# Tuning an antibody against a Corynebacterium exporter protein

The antibody Fv covered a largely helical surface of a threonine/serine exporter family protein from Corynebacterium. That surface ran from an acidic stretch, across a hydrophobic patch, to a cluster of arginines. All structures and outcomes here are a model's predictions, plausible but untested by experiment.

Target sequence: MADNHVEFAQEANTALRFGMLLLSAGASSYRVIRAVKRCARSLGFDKADALVGFNTISCTFHHGEEFRTVSPRW

Starting antibody: VH: QVQLVQSGAEMKKPGASVKVSCKASGYTFTSRLMHWVRQAPGQGLEWMGWINRYSGKTNYAQKFQDWVTMTRDTSINTAYMELRLRSDDTAVYYCARLLIDEGGLITTDWGQGTLVTVSS VL: DIQMTQSPSFLSASVGDRVTITCRASQGIDLFLAWYQQKPGKAPKLLIYAAAQLARGVPSRFGGSGSGTEFTLTISSLQPEDFATYYCQQFYDPPYTFGPGTKVEIK

H: and L: mark the heavy and light chains, each numbered sequentially, and unprefixed residues belong to the target. Each candidate was compared with the incumbent, the best design so far, and its mutations were kept only if it won.

## 1. H:29 and H:52

H:phenylalanine 29 to tryptophan with H:asparagine 52 to tyrosine gave a large predicted loss. H:Phe29 had rested against Val6 and Gln10, and H:Asn52 had hydrogen-bonded to His63. The larger rings may have crowded the interface, but no reliable complex emerged to show it.

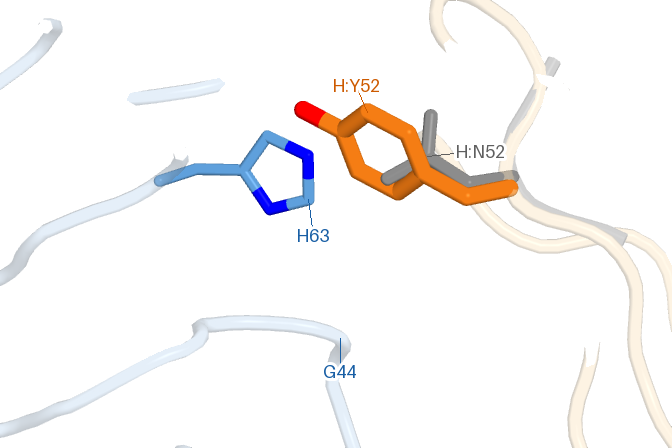
H:asparagine 52 to tyrosine near Gly44 and His63, with the old side chain gray, the new orange and the target blue. Dashes in these pictures mark polar contacts in a single prediction; the text goes by what most predictions agree on, which may be fewer bonds.

## 2. H:54 and L:92

H:tyrosine 54 to leucine and L:tyrosine 92 to glutamine made binding far less likely, by the model. The original rings had lain against Asn4 and His63, and against Arg38, respectively. The new docking was too uncertain to assign blame.

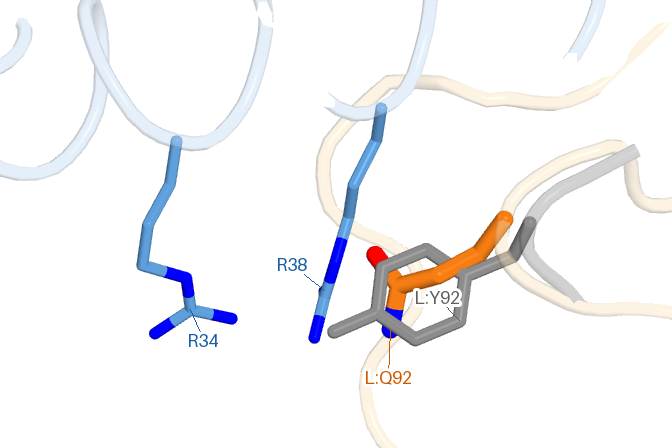
L:tyrosine 92 to glutamine, with Arg34 and Arg38.

## 3. H:29 and H:54

H:phenylalanine 29 to isoleucine with H:tyrosine 54 to arginine was predicted to strengthen binding, and became the incumbent. H:Ile29 kept Val6 and Gln10 and reached Glu7. H:Arg54 gave up His63 but formed a salt bridge with Glu7 and hydrogen bonds to Asn4 and the Ala2 backbone. Positive charge plausibly suited this acidic stretch, though either mutation could have contributed.

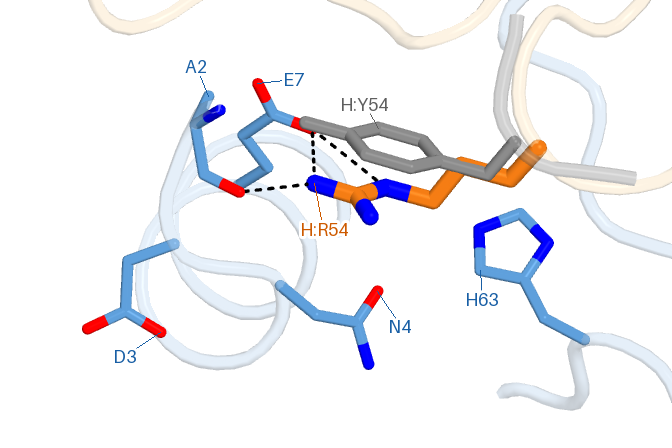
H:tyrosine 54 to arginine, with Ala2, Asn4, Glu7 and His63.

## 4. H:101 and L:93

A large predicted loss followed H:aspartate 101 to glutamine and L:aspartate 93 to asparagine. H:101 lost its backbone hydrogen bond with Gln10. L:Asn93 still hydrogen-bonded to Arg38 and Arg41, but could not replace the aspartate's salt bridges, suggesting that charge mattered there.

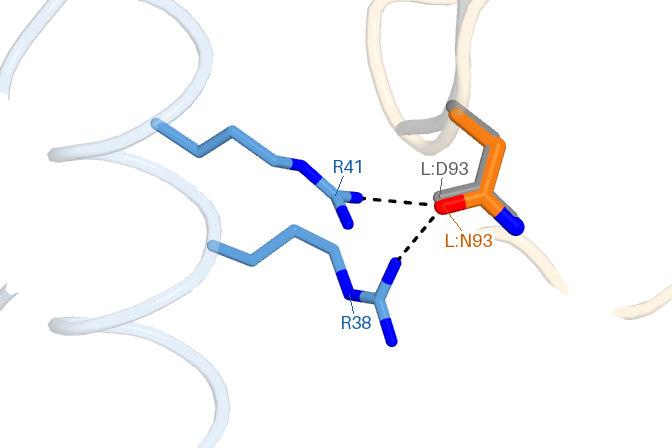
L:aspartate 93 to asparagine, with Arg38 and Arg41.

## 5. H:54 and L:53

H:arginine 54 to tyrosine with L:glutamine 53 to leucine was predicted to destabilize the complex severely. L:Leu53 touched Leu21 as the glutamine had. The restored tyrosine only grazed Asn4 and lost the Glu7 salt bridge, making it the likelier cause.

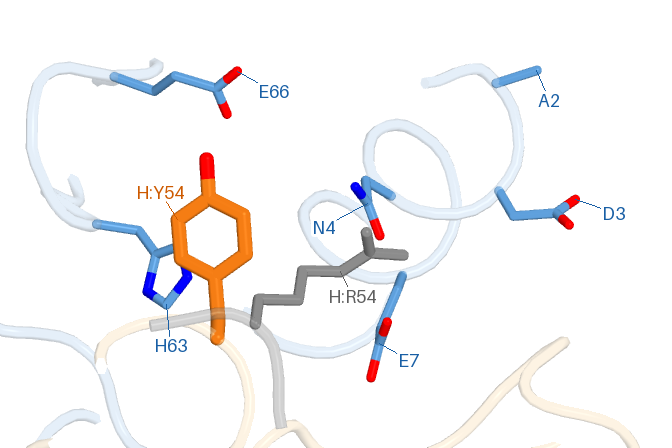
H:arginine 54 to tyrosine, with Ala2, Asn4 and Glu7.

## 6. H:105 and L:92

H:leucine 105 to glycine and L:tyrosine 92 to tryptophan brought a predicted gain, and both were carried forward. H:105, in CDR-H3, made no lasting target contact either way. L:Trp92 lost the tyrosine's side-chain hydrogen bond to Arg38, but kept the backbone bonds to Arg38 and Arg41 and extended its packing to Arg34. Broad aromatic rings pair well with arginines, which may have helped.

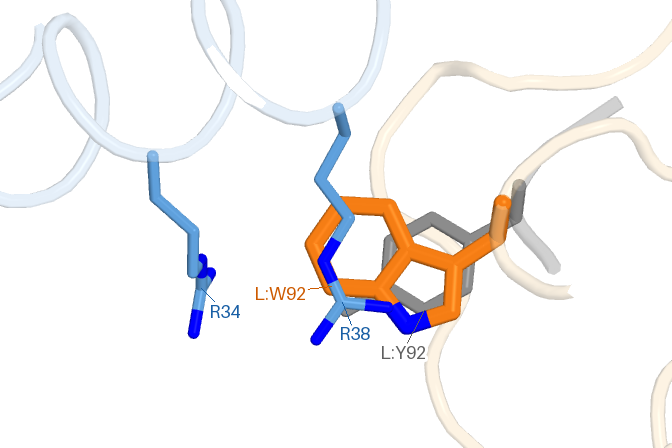
L:tyrosine 92 to tryptophan, with Arg34 and Arg38.

## 7. H:29 and L:96

With H:isoleucine 29 to glutamine and L:tyrosine 96 to threonine, the antibody was far less likely to bind, by the model. H:Ile29 had packed against Val6 and Gln10, and L:Tyr96 against Ser42. Losing nonpolar surface may have hurt, but the model could not place this candidate with confidence.

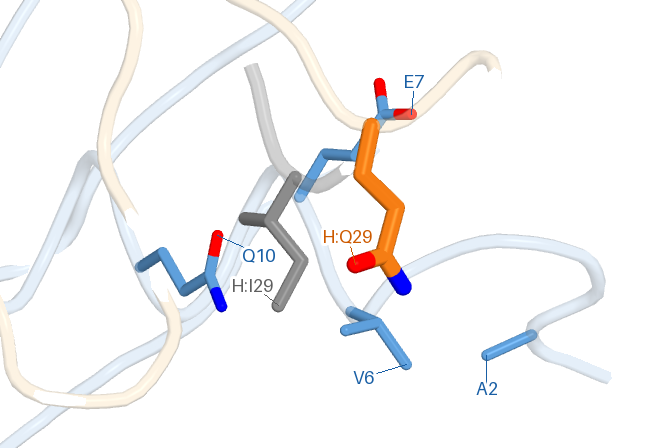
H:isoleucine 29 to glutamine, with Val6, Glu7 and Gln10.

## 8. H:33 and L:31

H:leucine 33 to alanine with L:leucine 31 to phenylalanine was predicted to weaken binding. L:Phe31 kept Phe18 and Leu22 and added Ala35. H:Ala33, however, lost the leucine's hold on Leu43 and Gly44, and neighbouring CDR-H1 contacts rearranged, perhaps outweighing that addition.

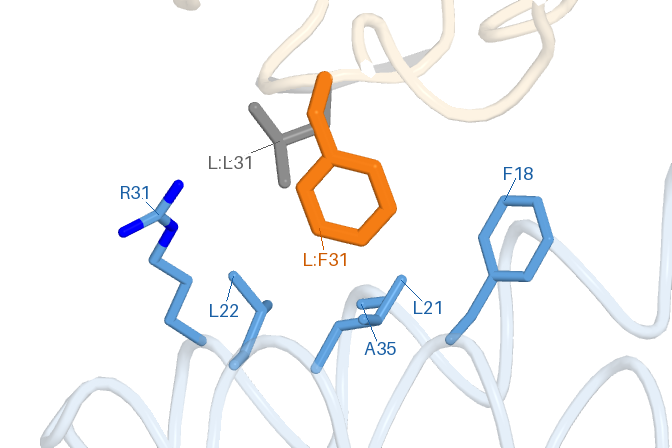
L:leucine 31 to phenylalanine, with Phe18, Leu22 and Ala35.

## 9. H:108 and L:31

H:threonine 108 to isoleucine with L:leucine 31 to isoleucine was predicted to stabilize the complex, and became the incumbent. Neither residue at H:108 engaged the target steadily. L:Ile31 stayed on Leu22 but released Phe18, which framework residue L:Tyr49 now met. The hydrophobic patch may have fitted better, though this exchange did not clearly explain the gain.

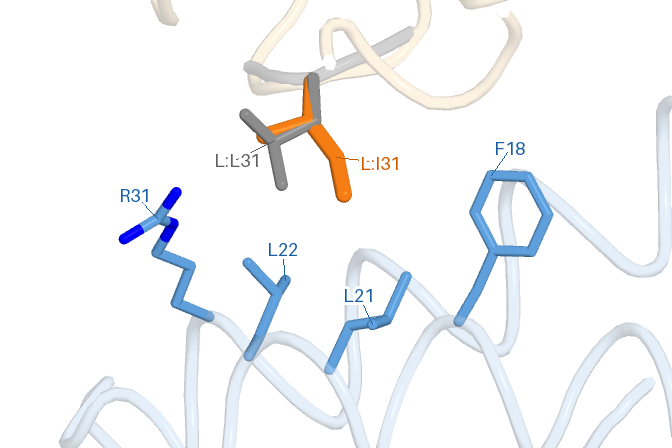
L:leucine 31 to isoleucine, with Phe18, Leu21 and Leu22.

## 10. H:100 and L:94

H:isoleucine 100 to valine and L:proline 94 to threonine produced a predicted loss. The shorter valine only brushed Gln10, where isoleucine had packed. L:Thr94 lost the proline's faint contact with Arg41, and L:Trp92 lost its backbone bond to that arginine, possibly because proline had held the loop in shape.

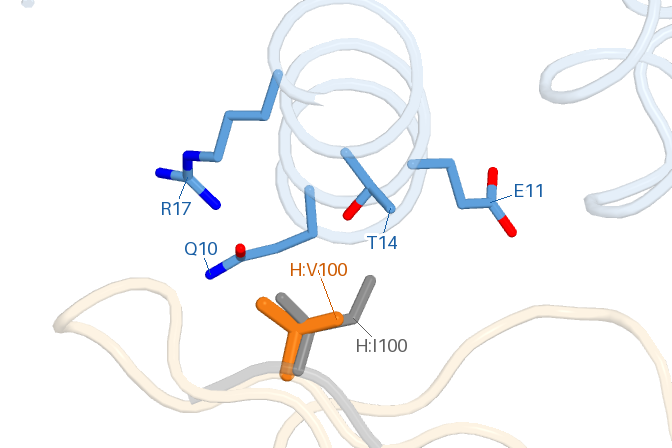
H:isoleucine 100 to valine, with Gln10, Thr14 and Arg17.

## 11. H:54 and L:30

After H:arginine 54 to serine and L:aspartate 30 to glutamine, the antibody was predicted to bind much more weakly. Both H:54 and its neighbour H:Arg53 lost their salt bridges with Glu7. L:Gln30 still touched Arg31, but lacked the aspartate's ionic pairing with Arg31 and Arg34. Weaker attraction at both ends of the site was the probable cost.

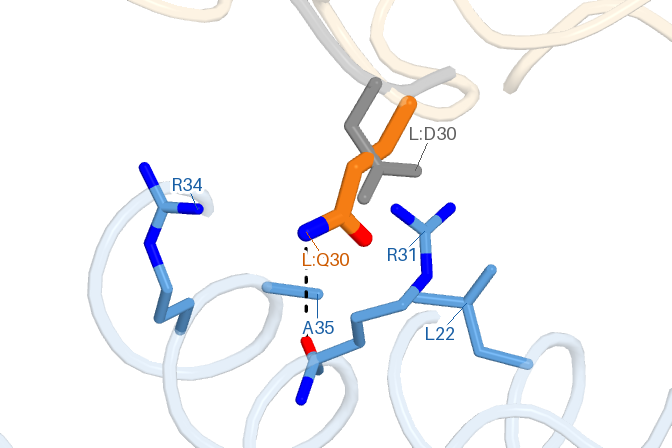
L:aspartate 30 to glutamine, with Arg31 and Arg34.

## 12. H:54 and L:31

H:arginine 54 to lysine with L:isoleucine 31 to leucine was predicted to weaken binding. Lysine preserved the Glu7 salt bridge, and hydrogen-bonded to Asn4 where arginine had packed. L:Leu31 regained Phe18 as L:Tyr49 lost it. Either mutation could have been responsible.

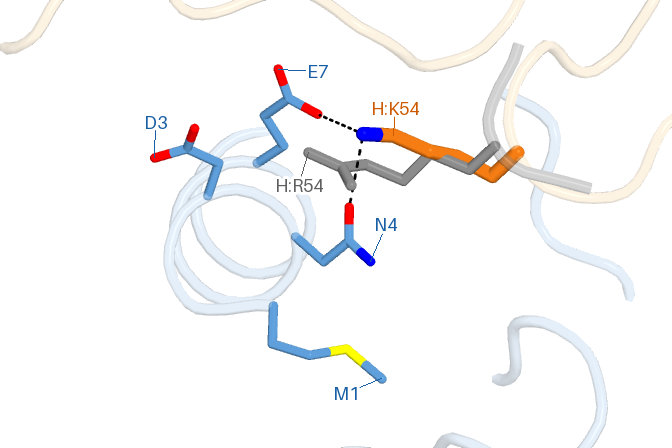
H:arginine 54 to lysine, with Asp3, Asn4 and Glu7.

## 13. H:102 and L:91

H:glutamate 102 to aspartate and L:phenylalanine 91 to tyrosine left predicted binding essentially unchanged, so the incumbent stayed. Both acids merely skimmed Gln10, and both rings rested on Phe18, as might be expected of conservative mutations.

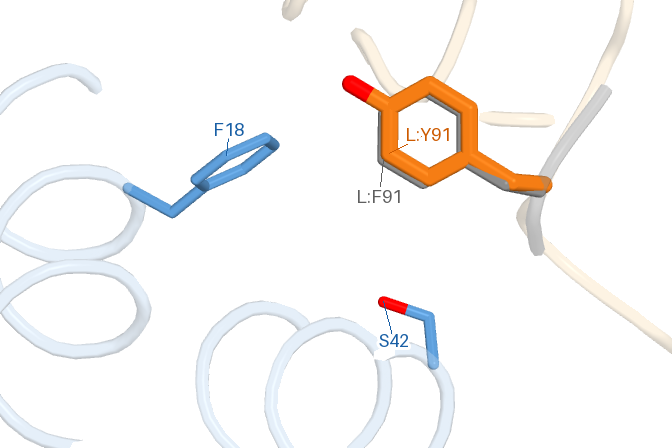
L:phenylalanine 91 to tyrosine, with Phe18 and Ser42.

## 14. H:54 and L:92

H:arginine 54 to tyrosine with L:tryptophan 92 to tyrosine caused a large predicted loss. H:Tyr54 offered Glu7 a hydrogen bond and packing in place of a salt bridge. L:Tyr92 hydrogen-bonded to Arg34 and Arg38, but no longer packed against Arg34. Hydrogen bonds apparently could not make up for the lost charge and ring surface.

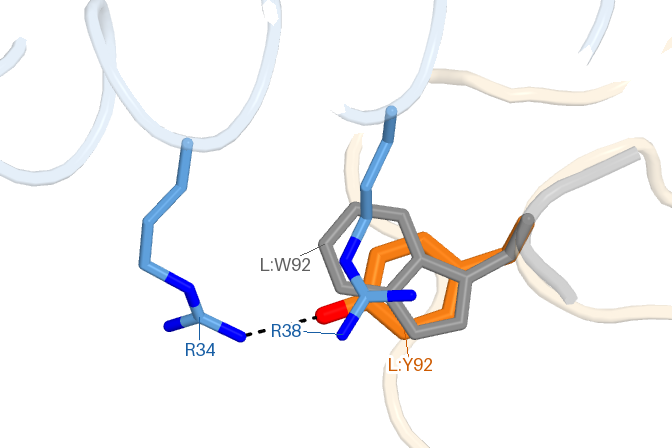
L:tryptophan 92 to tyrosine, with Arg34 and Arg38.

## 15. H:104 and L:96

H:glycine 104 to serine with L:tyrosine 96 to arginine was less likely to bind, by the model. H:104 lost a marginal contact with Arg17. L:Arg96 stayed against Ser42 and bonded to its backbone, but L:Trp92 and L:Asp93 lost their bonds to Arg41. The added positive charge may have repelled that arginine.

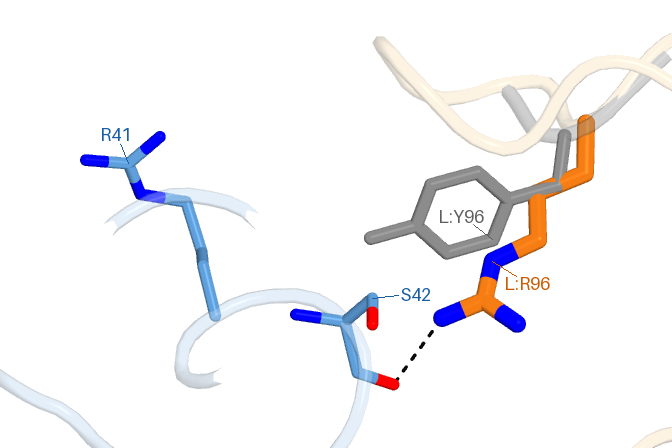
L:tyrosine 96 to arginine, with Arg41 and Ser42.

## 16. H:32 and L:92

H:arginine 32 to serine and L:tryptophan 92 to glutamate were predicted to weaken binding drastically. H:Arg32 had formed a salt bridge with Glu11 and hydrogen bonds to Asn4 and His63, while L:Trp92 had covered Arg34 and Arg38. No dependable binding mode appeared, even with a new acid available for the arginines.

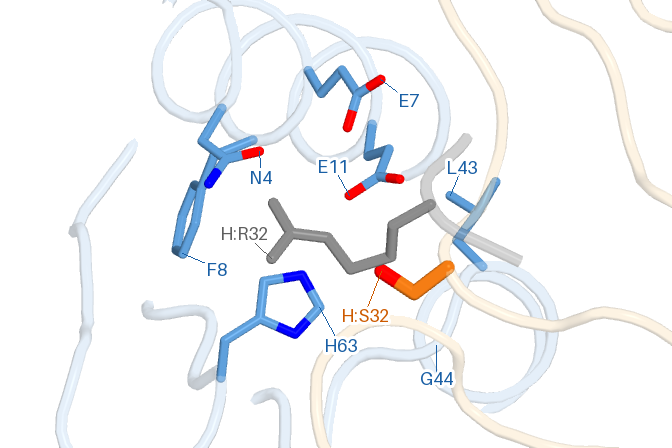
H:arginine 32 to serine, with Asn4, Glu11 and His63.

## 17. H:100 and L:49

Predicted binding held about level after H:isoleucine 100 to tryptophan and L:tyrosine 49 to methionine, and the incumbent remained. H:Trp100 kept Gln10, reached Glu11 and hydrogen-bonded to Thr14, while L:Met49 largely let go of Phe18. These effects may have cancelled.

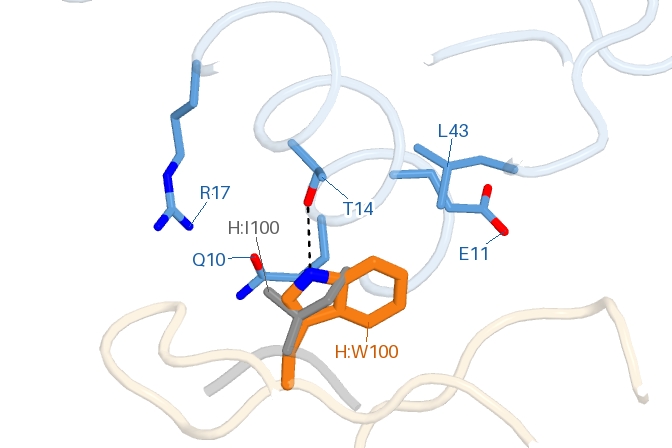
H:isoleucine 100 to tryptophan, with Gln10, Glu11 and Thr14.

## The final design

Candidate 9 was the best overall, with a confidently modelled interface and far stronger predicted binding than the start. It carried H:Ile29, H:Arg54, H:Gly105, H:Ile108, L:Ile31 and L:Trp92.

Final antibody: VH: QVQLVQSGAEMKKPGASVKVSCKASGYTITSRLMHWVRQAPGQGLEWMGWINRRSGKTNYAQKFQDWVTMTRDTSINTAYMELRLRSDDTAVYYCARLLIDEGGGITIDWGQGTLVTVSS VL: DIQMTQSPSFLSASVGDRVTITCRASQGIDIFLAWYQQKPGKAPKLLIYAAAQLARGVPSRFGGSGSGTEFTLTISSLQPEDFATYYCQQFWDPPYTFGPGTKVEIK

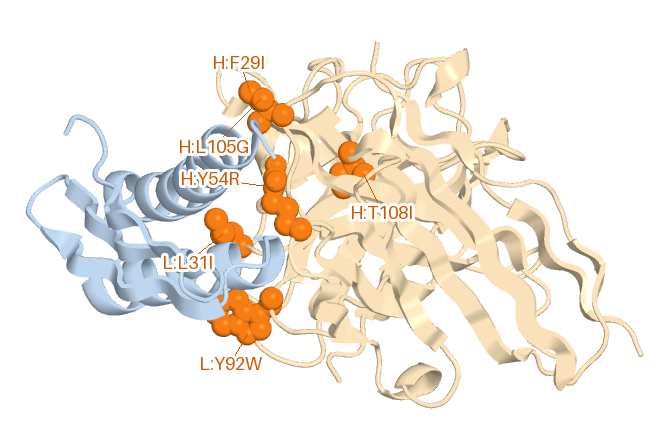
The final complex, with the target pale blue, the antibody pale orange and the mutated side chains as orange spheres.

## What this target wants

Because mutations came in pairs, these preferences are inferences. The predictions favored complementary charge at both ends: H:Arg32, H:Arg53 and H:Arg54 facing Glu11 and Glu7, H:Lys57 facing Asp46, and L:Asp30 and L:Asp93 facing the arginine cluster.

They also favored a broad ring at L:92 over Arg34 and Arg38, aromatics at L:32 and L:91 against Phe18, and L:Tyr96 on Ser42. Medium-sized aliphatic side chains suited H:29 by Val6, H:33 by Leu43 and L:31 by Leu22.

The changes to avoid, by the model, were neutralizing the salt bridges, shortening H:33 or H:100, removing the ring at L:92, and placing positive charge near Arg41.